# Notebook: a nanobody against acyl carrier protein

The target is acyl carrier protein from Azospirillum, possibly one domain of a longer chain.

Target sequence: MDKSMERENVSTLLLEVMQSVFFDPGITIDDETVAEDVNGWDSLSHVRLLLAIEKKFSITIGPLEADRLKNVGELIDLIQKKMAG

Starting nanobody sequence: EVQLVESGGGLVQTGDSLRLSCAASGSDISNMNPAWFRQAPGKQRELVARVARSGRIRYADFAKVRFTISRDTAKQTVYLQMSSLRPEDTAVYYCAVTWSTRKYWGQGTQVTVSS

Folding the sequences together gives this model.
Amino acid sequence: MDKSMERENVSTLLLEVMQSVFFDPGITIDDETVAEDVNGWDSLSHVRLLLAIEKKFSITIGPLEADRLKNVGELIDLIQKKMAG
Amino acid sequence: EVQLVESGGGLVQTGDSLRLSCAASGSDISNMNPAWFRQAPGKQRELVARVARSGRIRYADFAKVRFTISRDTAKQTVYLQMSSLRPEDTAVYYCAVTWSTRKYWGQGTQVTVSS
């Protein structure tokens, strides 16, 4: 089984997680997307999002790693990196 | 397939104003995140301004005071109003939109600001 996942596939699964967490099937993301771009993304839903990502991708994201992320593009990169290792 | 066509660029003098337009076809821009980027000679392409699907607007620091992004969903058009133009604003300006996880680019319109 391939231990890594293509970045495009990570983006698609992340979008599905976000649509579920924020209750918005119309969400659109790109590398420049920030929390302010997404309706319903606040401090509580941020925690819910990180937990949902950890569950979906079977990874662990530390709070310092999360705090360093500038945008969704960096989040996708982090997920992809964690899945490979 | 989404297509974007920029217009409104040209040669202007320092202190002038200029309005760029980006006509979109192929899908409804109200479901997208329209943005303007620019690329000066020898520089990397950089974000100028963006409108999220939520309606929330973000500007690059250099654009916060002098530039305004807007959209007209009835006309399927995104605008960039540029005021107090400076020579360092000289660049090719690109319209972009994001739908789902895909980004679509226009071909760009040249803005040149002389002293």

Every structure here, and every verdict on whether a swap helps or hurts binding, comes from computation and has not been checked by experiment.

## The CDR3 loop

The first mutant is S100Q, in the binder's CDR3 (residues are counted straight along each chain). The model does not settle on one docked arrangement for the starting nanobody, so the contacts of S100 cannot be stated. The calculation sees no real difference between the two, and the start remains the best design so far. In the mutant's model, Q100 rests against the target's L15, while its backbone hydrogen-bonds to T28 and pairs with the backbone of I29. The longer side chain probably makes the L15 contact possible, but that contact brings no predicted gain here.

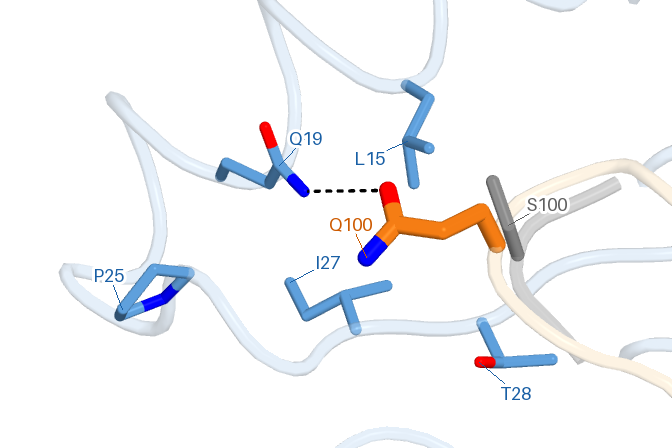
S100Q, with the old side chain in gray, the new one in orange and the target's residues, including L15, I27 and T28, in blue. Each close-up shows one of several predicted models, with close polar atoms joined by dashes; the discussion ignores those that don't recur across predictions.

## CDR2 beside CDR3

The next mutant joins R53F/S54A in CDR2 with T98R in CDR3. The old residues' contacts are again unknown. The combination comes out behind in the prediction and is dropped. It has no reliable docked model either, so the contacts explain nothing. R53F removes a positive charge, which may hurt against a target rich in acids, but the three swaps are not separated.

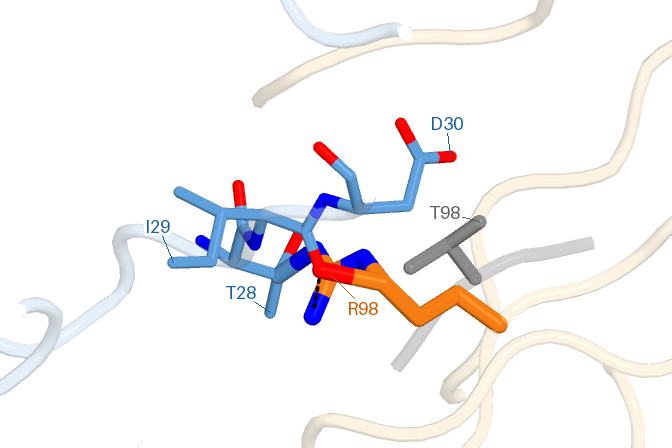
T98R, shown near the target's T28, I29 and D30.

R53N/W99S/T101M follows, one swap in CDR2 and two in CDR3, still without a trustworthy starting pose to compare. This mutant is disfavored by the calculation, and the start stays in place. Its own docking is equally unsettled. R53N also gives up a positive charge and W99S a large aromatic ring. Either could contribute, and neither can be singled out.

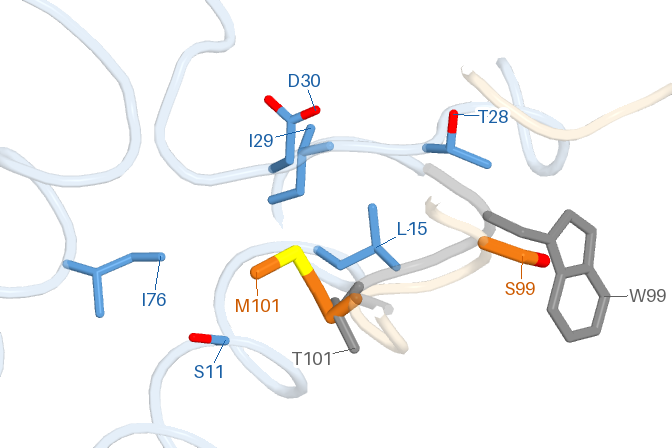
T101M and W99S, shown near target residues that include S11, L15, T28 and D30.

R50I changes one CDR2 residue, exchanging a charged arginine for a greasy isoleucine. What R50 touches in the start is not resolved. The swap is expected to reduce affinity, so it is not kept. No dependable pose emerges for I50. The likely cost is the lost positive charge, though no modelled contact can confirm it at this stage.

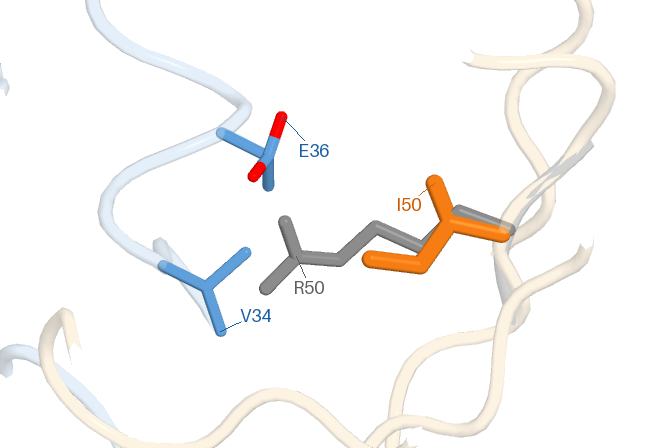
R50I, with the old binder laid onto the new pose, near the target's V34 and E36.

## CDR3 along the target's D30 and E32

K103R sits late in CDR3 and keeps the positive charge. K103 has no contacts that can be read with confidence. The predicted effect is positive, and R103 becomes part of the best design so far. The binder now has a usable pose, in which R103 lies against the target's D30 and forms salt bridges with D30 and E32. Since lysine is charged too, arginine's larger charged group is the more probable advantage.

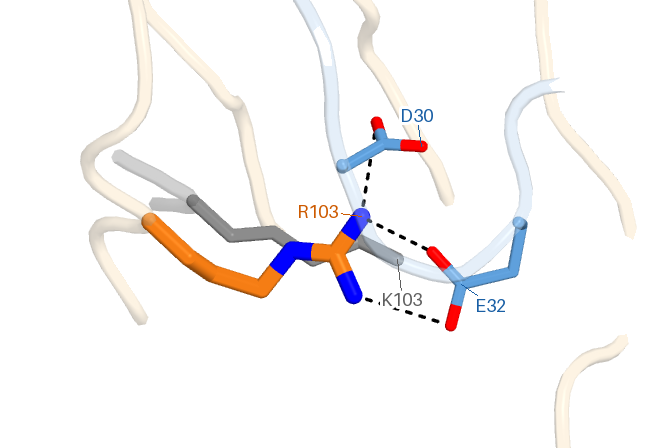
K103R, facing the target's D30 and E32.

W99L trades a big aromatic side chain in CDR3 for a smaller greasy one. W99 makes only marginal contact with the target's T28. The mutant is favored by the calculation and is carried forward. L99 has the same marginal contact with T28, so the contacts leave the gain unexplained.

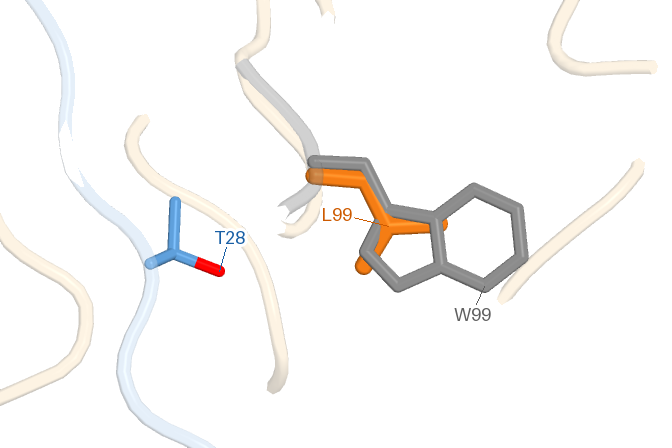
W99L, next to the target's T28.

T98N is a swap between two polar residues in CDR3. T98 lies against the target's T28 and D30 and hydrogen-bonds to D30. The mutant is predicted to diminish binding by a wide margin, and T98 stays. The model loses its settled pose, so N98 has no contacts to report. Asparagine can also hydrogen-bond, so polarity alone does not account for the drop; the difference in size and shape may matter.

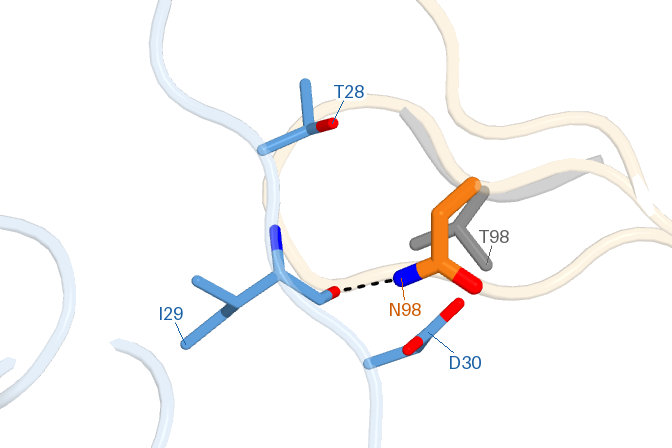
T98N, near the target's T28, I29 and D30.

S100Q now returns on the improved background. S100 touches the target through its backbone, with hydrogen bonds to T28 and to the backbone of I29. This time the swap is expected to enhance affinity, and Q100 is kept. Both backbone links remain, and the side chain adds packing against L15. That extra reach is a reasonable explanation, although the same contact earned nothing on the starting sequence, so the benefit seems to depend on the rest of the binder.

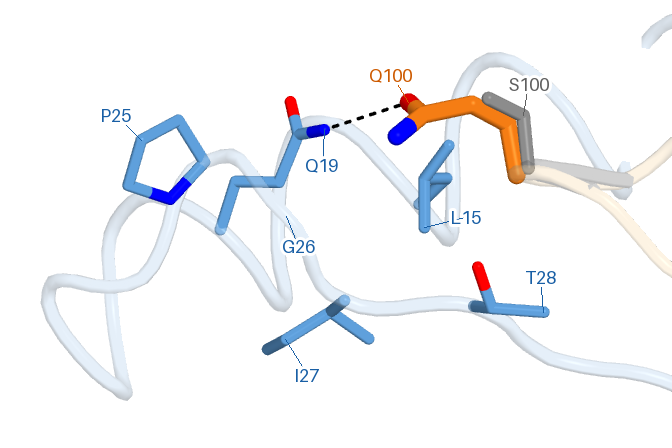
S100Q on the later background, with target residues that include L15, I27 and T28.

## CDR2 and CDR3 across the target's acids

R58V is in CDR2. The side chain of R58 hydrogen-bonds to the backbone of the target's E32 and packs on V34. The mutant falls far behind in the prediction, and R58 stays for now. V58 holds no lasting contact. Elsewhere the binder's R50 gains a hydrogen bond to T33, while N33 loses its bond to the backbone of T28. A nonpolar side chain probably suits this polar, acidic neighborhood poorly.

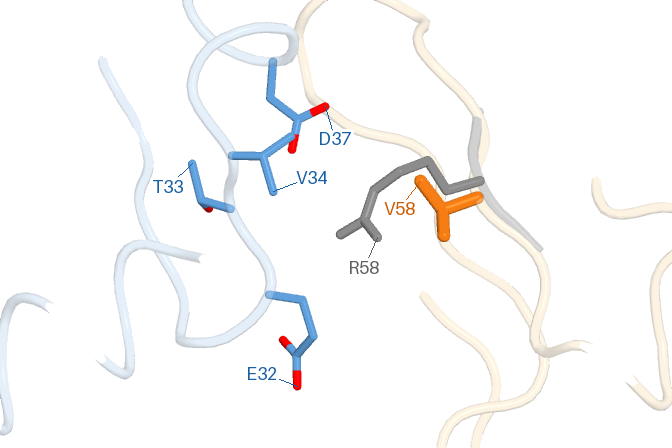
R58V, near the target's E32, T33, V34 and D37.

T101V replaces a hydroxyl with a methyl group in CDR3. T101 packs on the target's S11, L15 and I29. The predicted effect is negative, and T101 is retained. V101 packs on the same three residues, and the neighboring R102 even gains a salt bridge with the target's E8. Nothing in these contacts accounts for the loss.

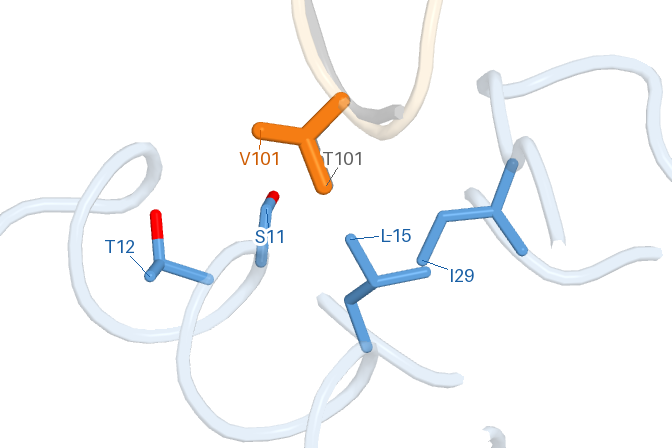
T101V, against the target's S11, T12, L15 and I29.

R53N is now tested alone in CDR2. R53 forms a salt bridge with the target's D24, and its side chain also hydrogen-bonds to the backbone of G26 and packs there. The swap is strongly disfavored by the calculation, so R53 remains. N53 packs on T28 instead. Asparagine is shorter and uncharged, so it cannot replace the salt bridge, which is the likely reason.

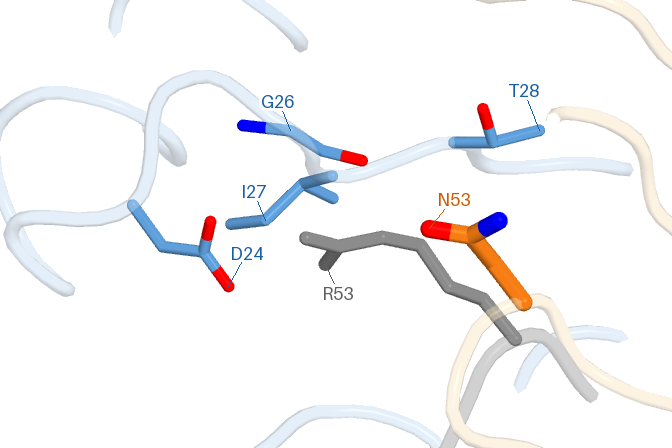
R53N, near the target's D24, G26, I27 and T28.

## CDR1 and CDR2 around the target's D37

N31S/R56H/R58S joins one CDR1 swap with two in CDR2. The backbone of N31 hydrogen-bonds to the target's T28; R56 packs on E36 and forms a salt bridge with D37; R58 has the E32 and V34 contacts described above. Together the three are predicted to boost binding, and all enter the best design so far. S31 keeps its backbone bond, H56 still packs on E36 and hydrogen-bonds to D37, and S58 only grazes D37. Serine, unlike valine, keeps position 58 polar, which may be why losing the arginine is tolerated here. The gain belongs to the group, since no swap is isolated.

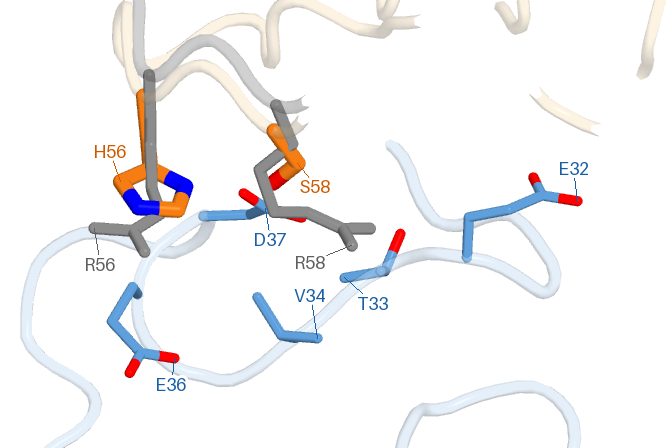
R56H and R58S, among target residues that include E32, V34, E36 and D37.

T101V comes up again on this new background, with T101 still packed on the target's S11, L15 and I29. Now the calculation rates the two as equals, and threonine is kept. V101 makes the same contacts as before. The earlier penalty has faded with the changed surroundings, and the contacts do not say why.

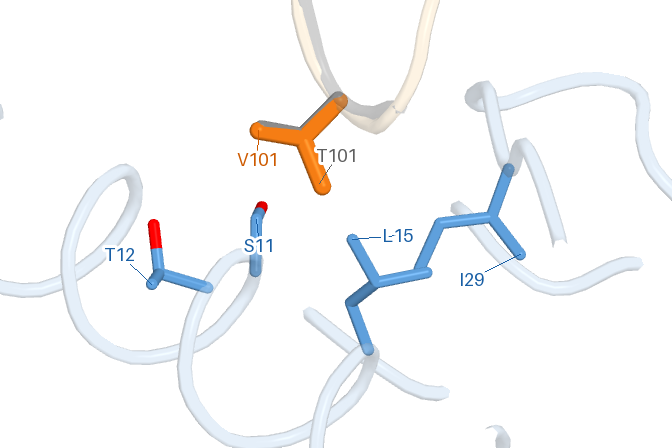
T101V on the later background, near the target's S11, T12, L15 and I29.

R50L puts a greasy leucine where CDR2 has an arginine. R50 forms salt bridges with the target's D30 and D37 and packs on E32. The mutant is expected to reduce affinity severely, and R50 stays. Its docked model is no longer reliable. Leucine carries no charge to pair with these acids, which is the probable cause and also fits the poor showing of R50I.

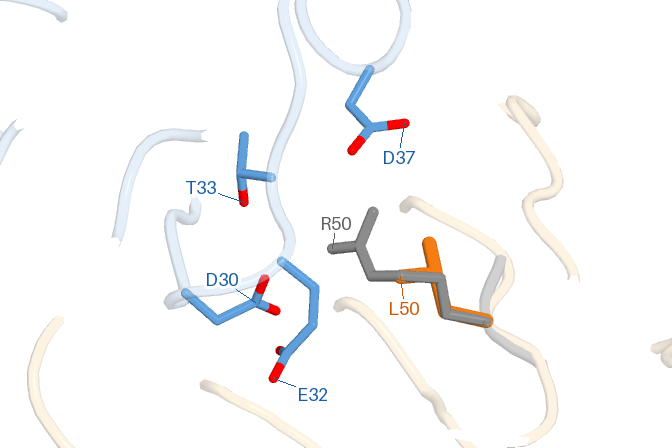
R50L, with the variant laid onto the earlier design's pose, near the target's D30, E32, T33 and D37.

P34S lies in CDR1, where P34 has no lasting contact with the target. The mutant comes out ahead in the prediction and becomes the best design so far. S34 has no lasting contact either, so the gain does not come from anything visible at this position. An indirect effect on the loop is possible but not shown.

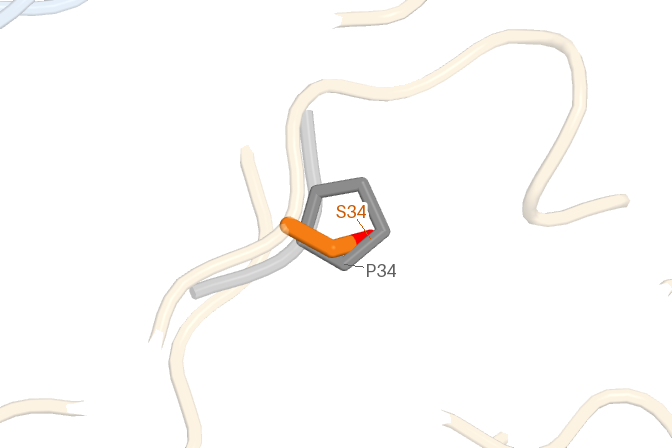
P34S, with no target residue close enough to be drawn.

S54T adds a methyl group in CDR2. The side chain of S54 hydrogen-bonds to the backbone of the target's D37. The predicted effect is neutral, and S54 stays. T54 keeps that bond and also packs on D37 and N39, so the added bulk fits but brings no computed benefit.

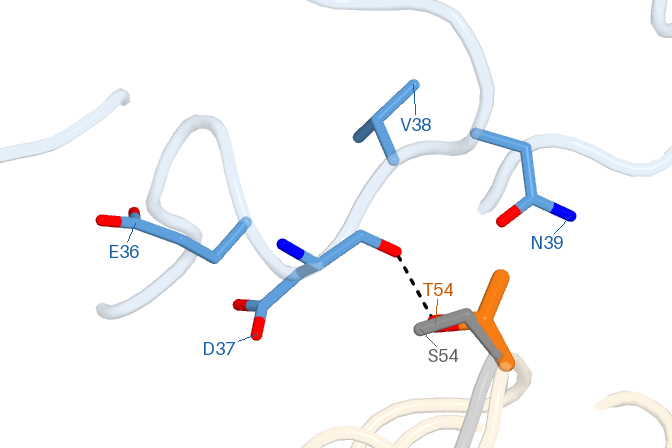
S54T, near the target's E36, D37, V38 and N39.

## Position 53 and its neighbors

R53Y/T98R/T101N changes CDR2 once and CDR3 twice. R53 holds the target's D24 and G26, T98 packs on and hydrogen-bonds to D30, and T101 packs on S11, L15 and I29. The combination is predicted to diminish binding greatly and is rejected. Y53 packs on I27, T28 and V38 and bonds to the backbone of N39; R98 packs on T28 and D30 and bonds to the backbone of I29; N101 hydrogen-bonds to T12. Meanwhile F37 and L47 stop packing on E32, and R103 stops packing on D30. Losing the charge pair with D24 may contribute, but the swaps cannot be ranked.

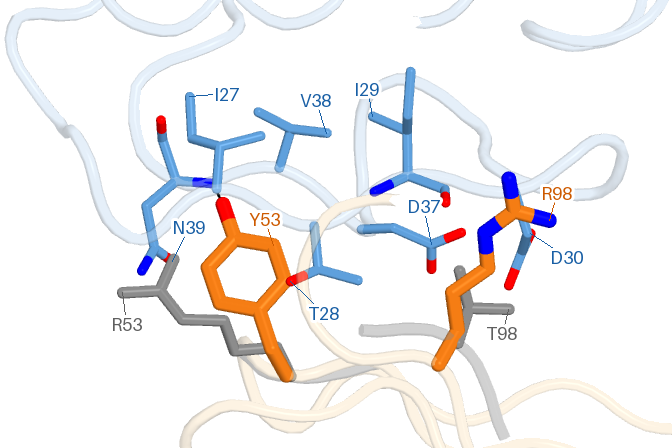
R53Y and T98R, among target residues that include T28, D30, V38 and N39.

R53I tests position 53 alone, starting from the same R53 contacts with the target's D24 and G26. It comes out behind in the prediction, and arginine stays. I53 packs on T28, and N33 loses its hydrogen bond to the backbone of T28. As with asparagine, the missing positive charge is the likely weakness.

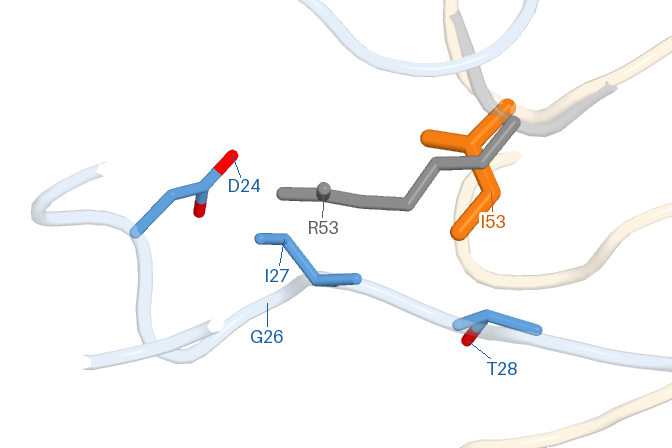
R53I, near the target's D24, G26, I27 and T28.

The best design overall is therefore the P34S mutant, which also carries K103R, W99L, S100Q and N31S/R56H/R58S. It is predicted to bind far better than the start, and its modelled interface is confident.

Final nanobody sequence: EVQLVESGGGLVQTGDSLRLSCAASGSDISSMNSAWFRQAPGKQRELVARVARSGHISYADFAKVRFTISRDTAKQTVYLQMSSLRPEDTAVYYCAVTLQTRRYWGQGTQVTVSS

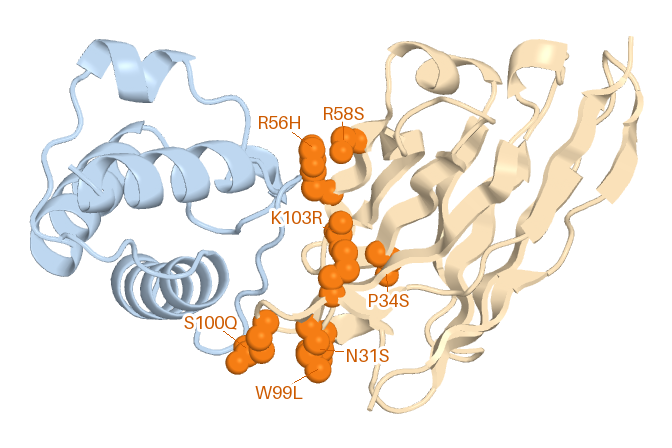
The whole final complex, with the target in pale blue, the binder in pale orange and the side chains that differ from the start as orange spheres.

## What this target wants from a binder

The predictions favor positive charge in CDR2 and late CDR3, facing the target's acids. Arginine at 50 pairs with D30 and D37, and both greasy replacements lose. Arginine at 53 pairs with D24, and every mutant that replaces it falls behind, including the two that change nothing else. At 103, arginine is preferred to lysine.

Not every arginine is needed. Histidine at 56 and serine at 58 belong to a winning group, though their separate effects are unknown, while valine at 58 does badly alone.

In CDR3, the predictions favor a small threonine at 98, beside D30. Asparagine fails there, and arginine appears only in losing combinations. Position 100 suits glutamine, which reaches L15, but its benefit depends on the background. Threonine at 101 packs well on S11, L15 and I29; valine ranges from worse to equal. Leucine at 99 and serine at 34 are favored for reasons the contacts do not reveal.

N33, which hydrogen-bonds to D30 and the backbone of T28, and F37 and L47, which pack on E32, also support the final model, but no swap tests them. Above all, the predictions advise against uncharged side chains at 50 and 53, and against assuming that a new contact always means tighter binding.